The target is a RidA family protein from Roseobacteraceae. Its site combines a helix bearing both charged and small nonpolar side chains with a loop and strand near the N-terminus, and the binder is a 122-residue nanobody. All structures and binding effects described here come from computation, not measurement.

Target sequence: MQDIARFHTATRMSQMVIHNGTIYLAGQVGNRGDSVADQTRTCLEKVDALLAEAGVDKTRILQTTVWLADMADFAEMNSVWDAWVPEGHAPARACGEAKLAHPELTVEVIVIAAARPAPGALEHGDTAR

Starting nanobody: EVQLLESGGGEVQPGGSLRLSCAASGSPISGDSMSWYRQAPGKQREWVSTITSDGSTNYAESVKGRFTISRDNAKNTLYLQMSSLRAEDTAVYYCARLMLDEDDDDILQLYWGQGTLVTVKP

Residues are numbered sequentially along each chain, not by an antibody scheme. Each variant is made from the baseline, the best design so far, and all swaps are in the binder.

The first swap is D106G in CDR3, where the aspartate forms a salt bridge with target R12, rests against M13 and hydrogen-bonds through its backbone to Q15. With D106G, the binder's predicted hold on the target loosens. Only the backbone bond survives, and a new bond from binder Q44 to the backbone of target A83 does not compensate. The lost charge pairing and packing probably account for the cost.

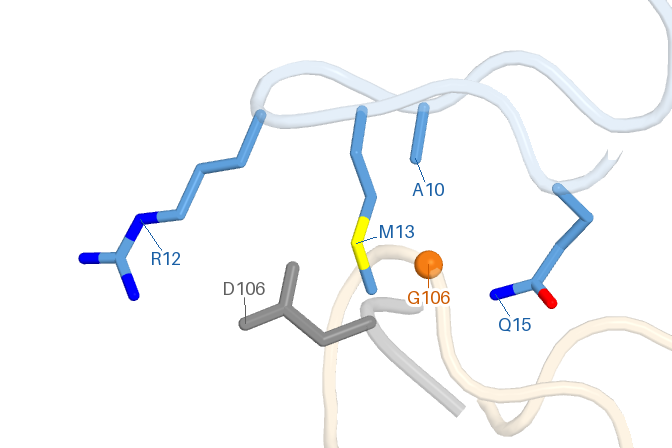
D106G near target A10, R12, M13 and Q15, with the old side chain gray, the new one orange and target residues blue. Throughout, dashed lines are the polar contacts of just the one model drawn; the text counts only contacts that most of the models share.

S56A/D103E changes a CDR2 and a CDR3 residue, neither in steady contact with the target. Compared with the baseline, this binder shows a gain in predicted affinity, and both swaps are carried forward. The new residues make no lasting contact either, so the contacts do not explain the gain, and neither swap can be credited alone.

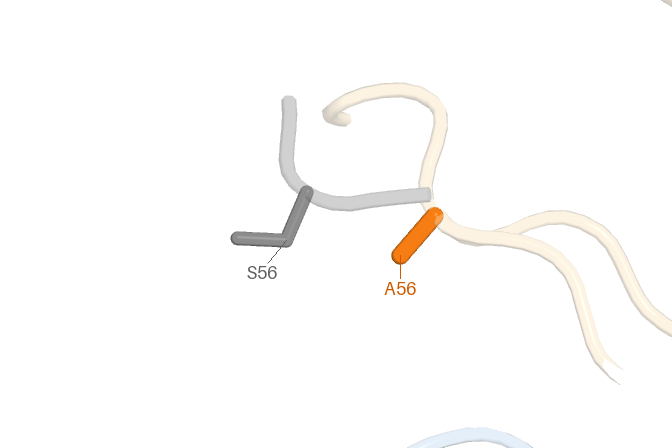
S56A, with no target residue close enough to draw.

S33R/I107L replaces a CDR1 serine that hydrogen-bonds to target E53 and a CDR3 isoleucine that grazes target Q15, V29 and K46. This binder is a far weaker predicted hit than the baseline. R33 lies against E53 without the hydrogen bond, L107 no longer reaches K46, and the pose shifts. Arginine may be too long here, although the two swaps are not separated.

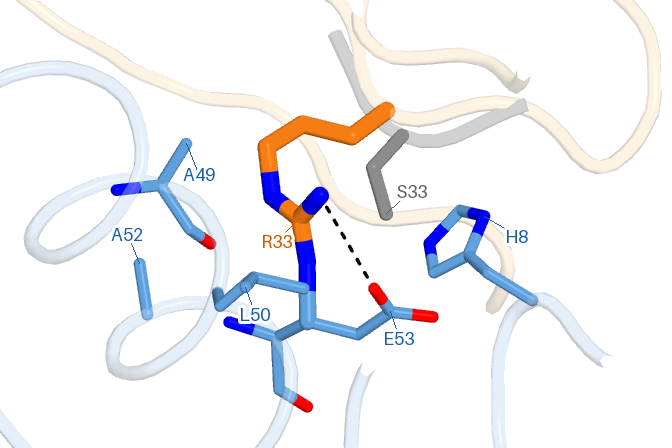
S33R among target H8, A49, L50, A52 and E53.

Q109K alters a CDR3 glutamine that brushes target N31 and K46. For this variant, we would expect stronger binding than the baseline's, and the swap is kept. K109 has only a glancing contact with K46. Added positive charge might temper the very acidic CDR3, but no new contact accounts for the gain.

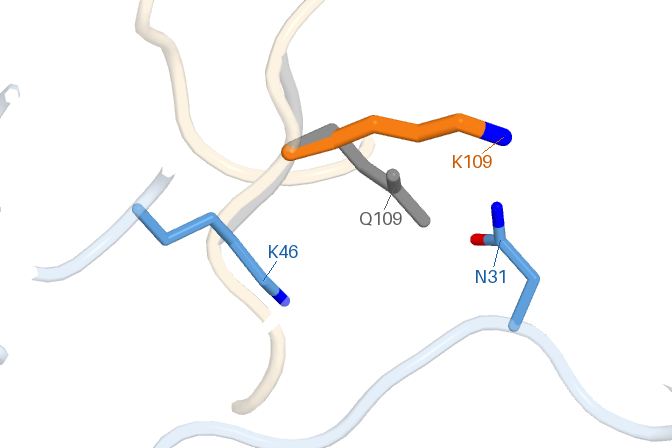
Q109K beside target N31 and K46.

S33R now comes alone, replacing the serine bonded to target E53. With this swap, the modelled hold loosens sharply. The arginine touches target F7 and E53 but lacks the hydrogen bond, while binder framework residues Y37 and W47 lose their contacts with target E45 and D48, respectively. A bulky residue here appears to unseat the framework from the helix.

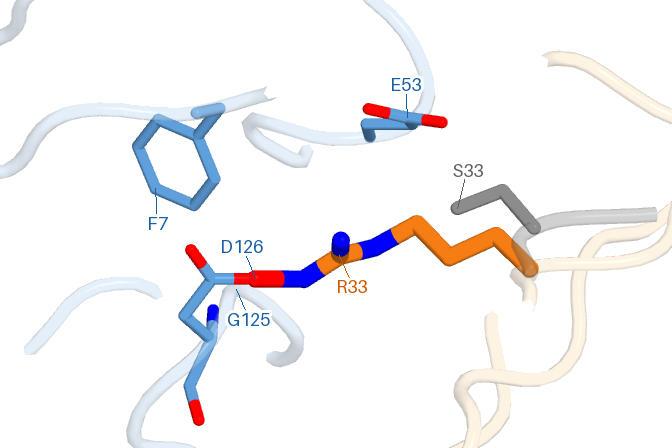
S33R with target F7, E53, G125 and D126.

T52E/D105Y changes a CDR2 threonine that skims target E53 and a CDR3 aspartate that rests on target A10. Relative to the baseline, the binder shows a large loss of computed affinity. Both new residues touch those partners only lightly, and binder Y37 and Q44 lose contact with target E45 and A83. Repulsion between binder E52 and target E53 is plausible, but the tyrosine's bulk could also contribute.

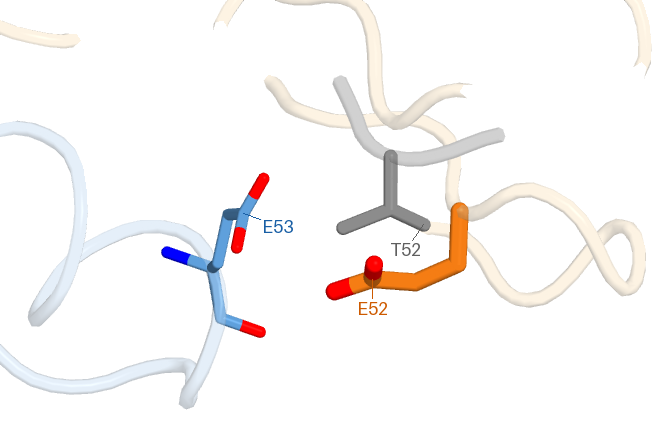
T52E next to target E53.

D105N removes the charge from that same aspartate on target A10. The binder is predicted to be a hit comparable to the baseline, and the swap is not kept. Contact with A10 fades, while binder N58 gains a hydrogen bond to the backbone of target A52. The charge at position 105 seems dispensable.

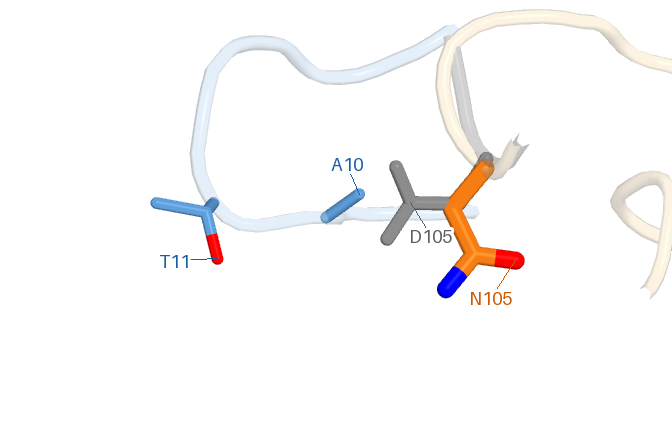
D105N near target A10 and T11.

S33N/L110Y replaces the serine bonded to target E53 and a CDR3 leucine lying against target E45 and K46. We would expect this variant to bind far more weakly than the baseline. N33 and Y110 hydrogen-bond to the target backbone at A49 and E45, respectively, but the pose shifts and binder Y37 and Q44 lose contacts. The new bonds apparently cannot repay the disturbed fit.

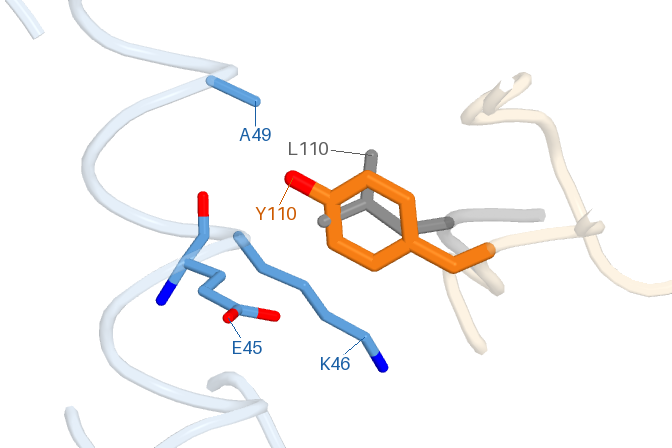
L110Y against target E45, K46 and A49.

L100F enlarges a CDR3 leucine that sits against target H8 and Q15. With L100F, the predicted hold is essentially unchanged, and the baseline stands. The ring keeps H8 and trades Q15 for A10, while binder L98 loses contact with target H8 and A49. The extra bulk seems to redistribute packing without improving it.

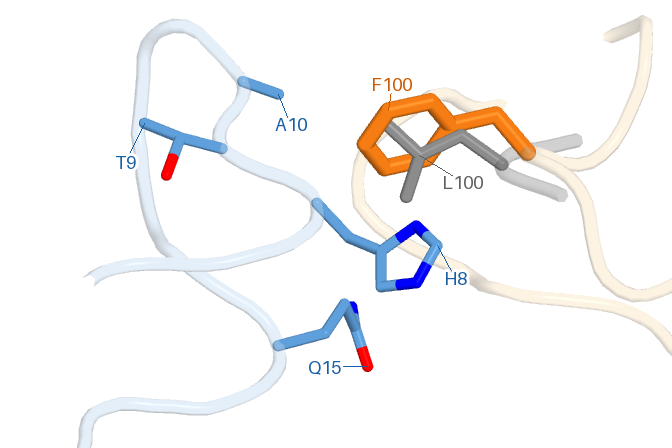
L100F with target H8, T9, A10 and Q15.

S33R/I107S again replaces the serine bonded to target E53, and shortens the isoleucine lightly touching target Q15, V29 and K46. Against the baseline, the binder shows a large loss of predicted affinity. S107 grazes only Q15, but R33 forms a salt bridge with E53, and binder D104 and D105 pair with target R32 and R12. Meanwhile binder R45 loses its salt bridge to target E45, and binder Y37 and W47 lose packing. Framework seating may matter more than the added ion pairs.

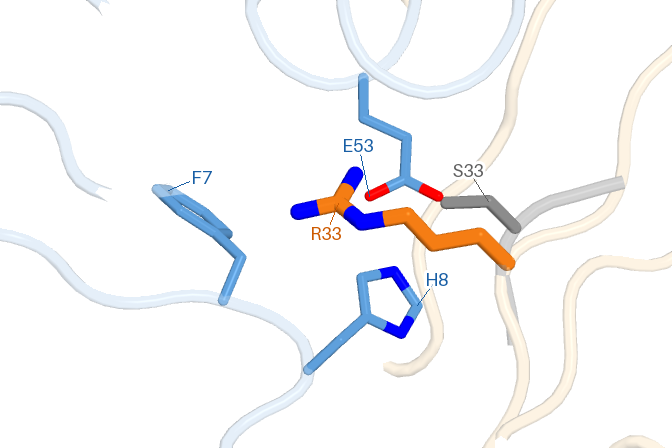
S33R near target F7, H8 and E53.

I29F changes a CDR1 residue with no steady target contact. This binder is a stronger predicted hit and becomes the baseline. F29 also stays off the target, although binder N58 gains a hydrogen bond to the backbone of target A52. That bond also appears with D105N, without benefit, so an indirect effect on loop shape is possible but unproven.

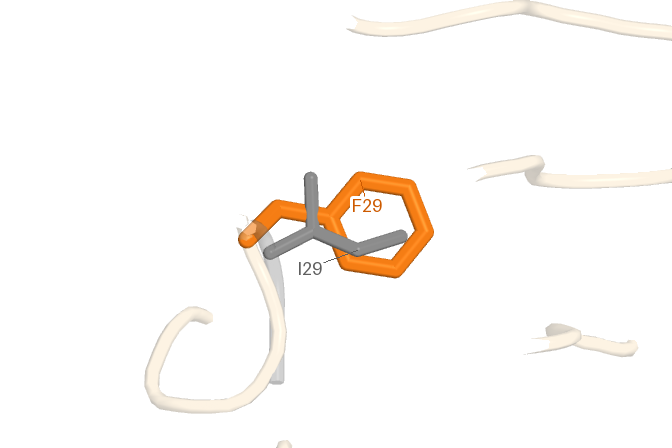
I29F, with no target residue near enough to show.

D106Y replaces the aspartate that pairs with target R12 and contacts M13 and Q15. For this variant, we would expect binding far weaker than the baseline's. The tyrosine lies against target A10, R12 and M13 and keeps the backbone bond to Q15, but the salt bridge is gone. Together with the glycine result, this suggests that the negative charge matters and that aromatic packing cannot replace it.

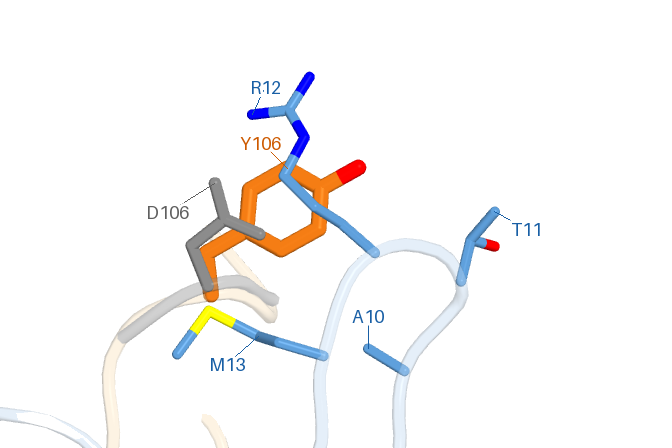
D106Y beside target A10, T11, R12 and M13.

L98I changes the branching of a CDR3 leucine nestled against target H8, A49 and E53. With L98I, the computed hold stays about the same, and leucine is retained. The isoleucine meets target L50 instead, so a nonpolar side chain of equal size seems able to find equivalent packing.

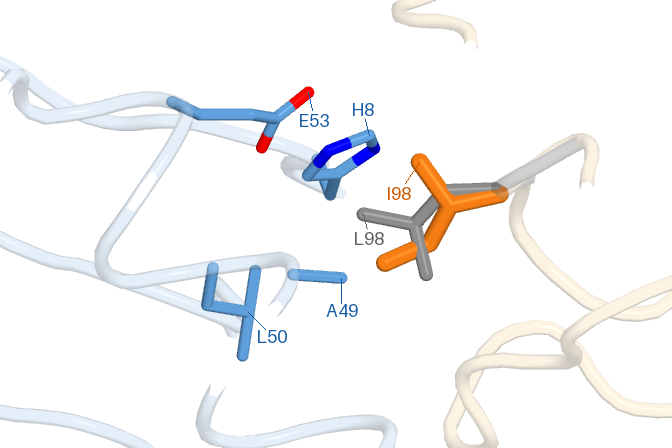
L98I among target H8, A49, L50 and E53.

L98R/D106M replaces both that leucine and the aspartate paired with target R12. Compared with the baseline, the binder shows a large loss of modelled affinity. No reliable pose emerges, so new contacts cannot be assigned. Placing a charge in a largely nonpolar patch and removing the partner of R12 could each contribute.

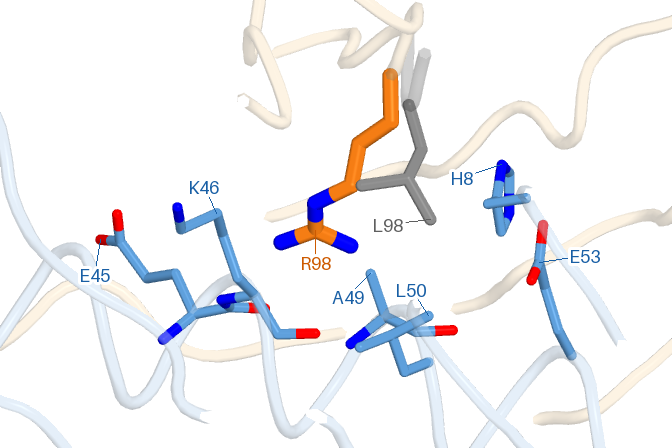
L98R laid onto the earlier design's pose, with target H8, E45, K46, A49, L50 and E53.

L110Y, now alone, replaces the leucine resting on target E45 and K46. The binder is a far weaker predicted hit than the baseline. The tyrosine touches the same residues, but binder Y37 and Q44 lose their hydrogen bonds to the target backbone at E45 and V80. The ring probably wedges the framework away. Because this swap is so costly alone, the effect of S33N in the earlier pair remains unknown.

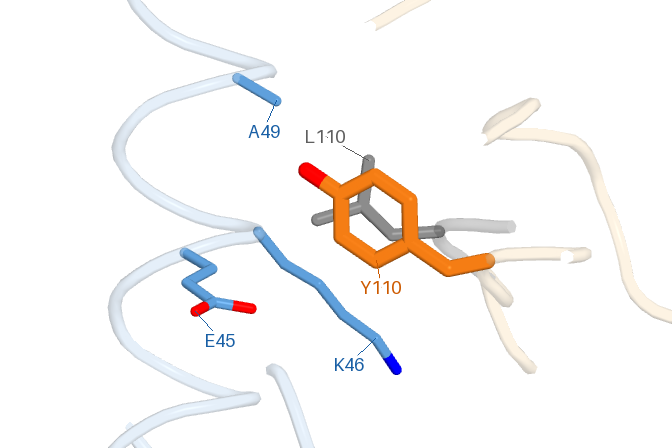
L110Y beside target E45, K46 and A49.

L98Y puts a ring in place of the leucine touching target H8, A49 and E53. We would expect weaker binding than the baseline's. The tyrosine contacts A49 and hydrogen-bonds to its backbone, but gives up H8 and E53. A compact aliphatic side chain likely fits this space better.

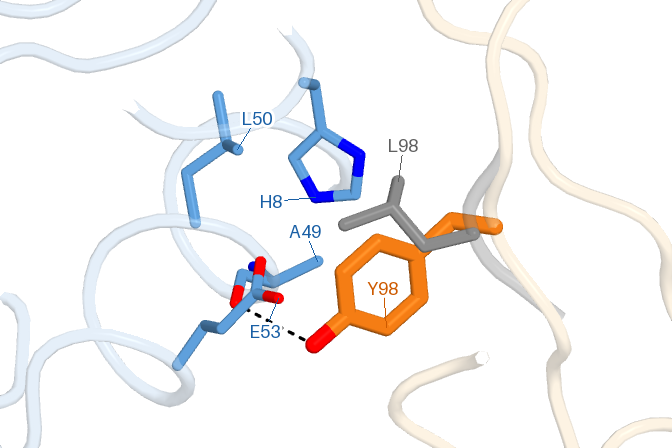
L98Y with target H8, A49, L50 and E53.

L110W replaces the leucine on target E45 and K46 with tryptophan. With this swap, the predicted hold loosens greatly. The indole meets target A49 instead, and binder Y37 and Q44 again lose their bonds to the target backbone. As with tyrosine, bulk is the likely cause.

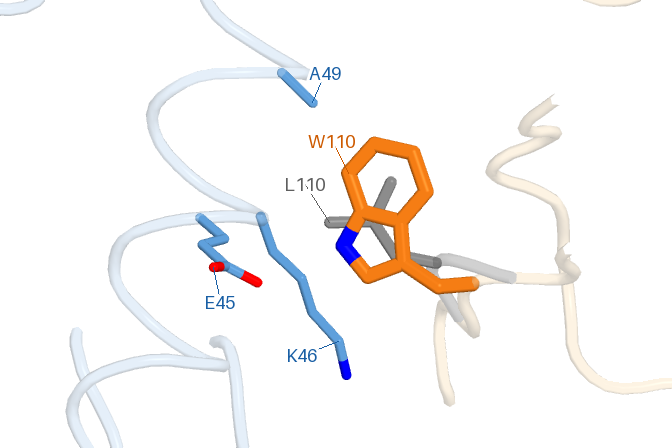
L110W near target E45, K46 and A49.

The best design overall carries I29F/S56A/D103E/Q109K. It is predicted to bind far better than the starting nanobody, with a confidently modelled interface.

Final nanobody: EVQLLESGGGEVQPGGSLRLSCAASGSPFSGDSMSWYRQAPGKQREWVSTITSDGATNYAESVKGRFTISRDNAKNTLYLQMSSLRAEDTAVYYCARLMLDEEDDDILKLYWGQGTLVTVKP

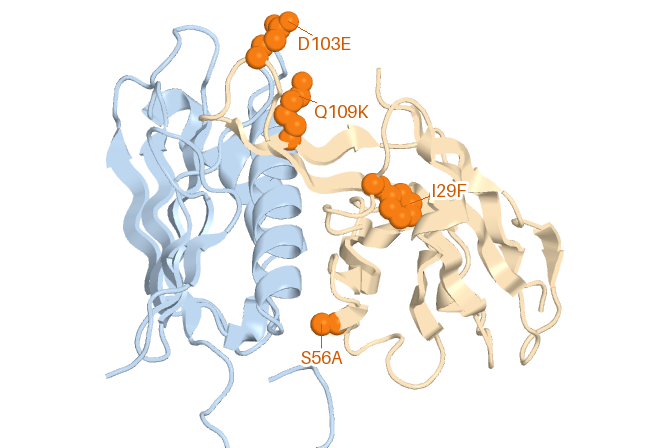
The final complex, with the target pale blue, the binder pale orange and the side chains changed from the start as orange spheres.

The predictions favor a binder that seats its framework against the target's helices while CDR3 reaches the N-terminal loop. Binder Y37, R45 and W112 gather around target E45, W47 covers target D48 and A52, and Q44 meets target V80 and A83. In CDR2, T50 and N58 also close on target A52. Binder position 106 is best served by aspartate opposite target R12, and position 33 by a small hydrogen-bonding serine opposite target E53. Binder leucines 98, 100, 108 and 110 supply nonpolar packing, with isoleucine tolerated at 98 and phenylalanine at 100.

The predictions disfavor arginine at binder position 33, loss of the acid at 106, tyrosine at 98 and large aromatic rings at 110, even when these create new contacts. The predicted gains all come from positions that touch the target lightly or not at all, leaving the central side chains in place.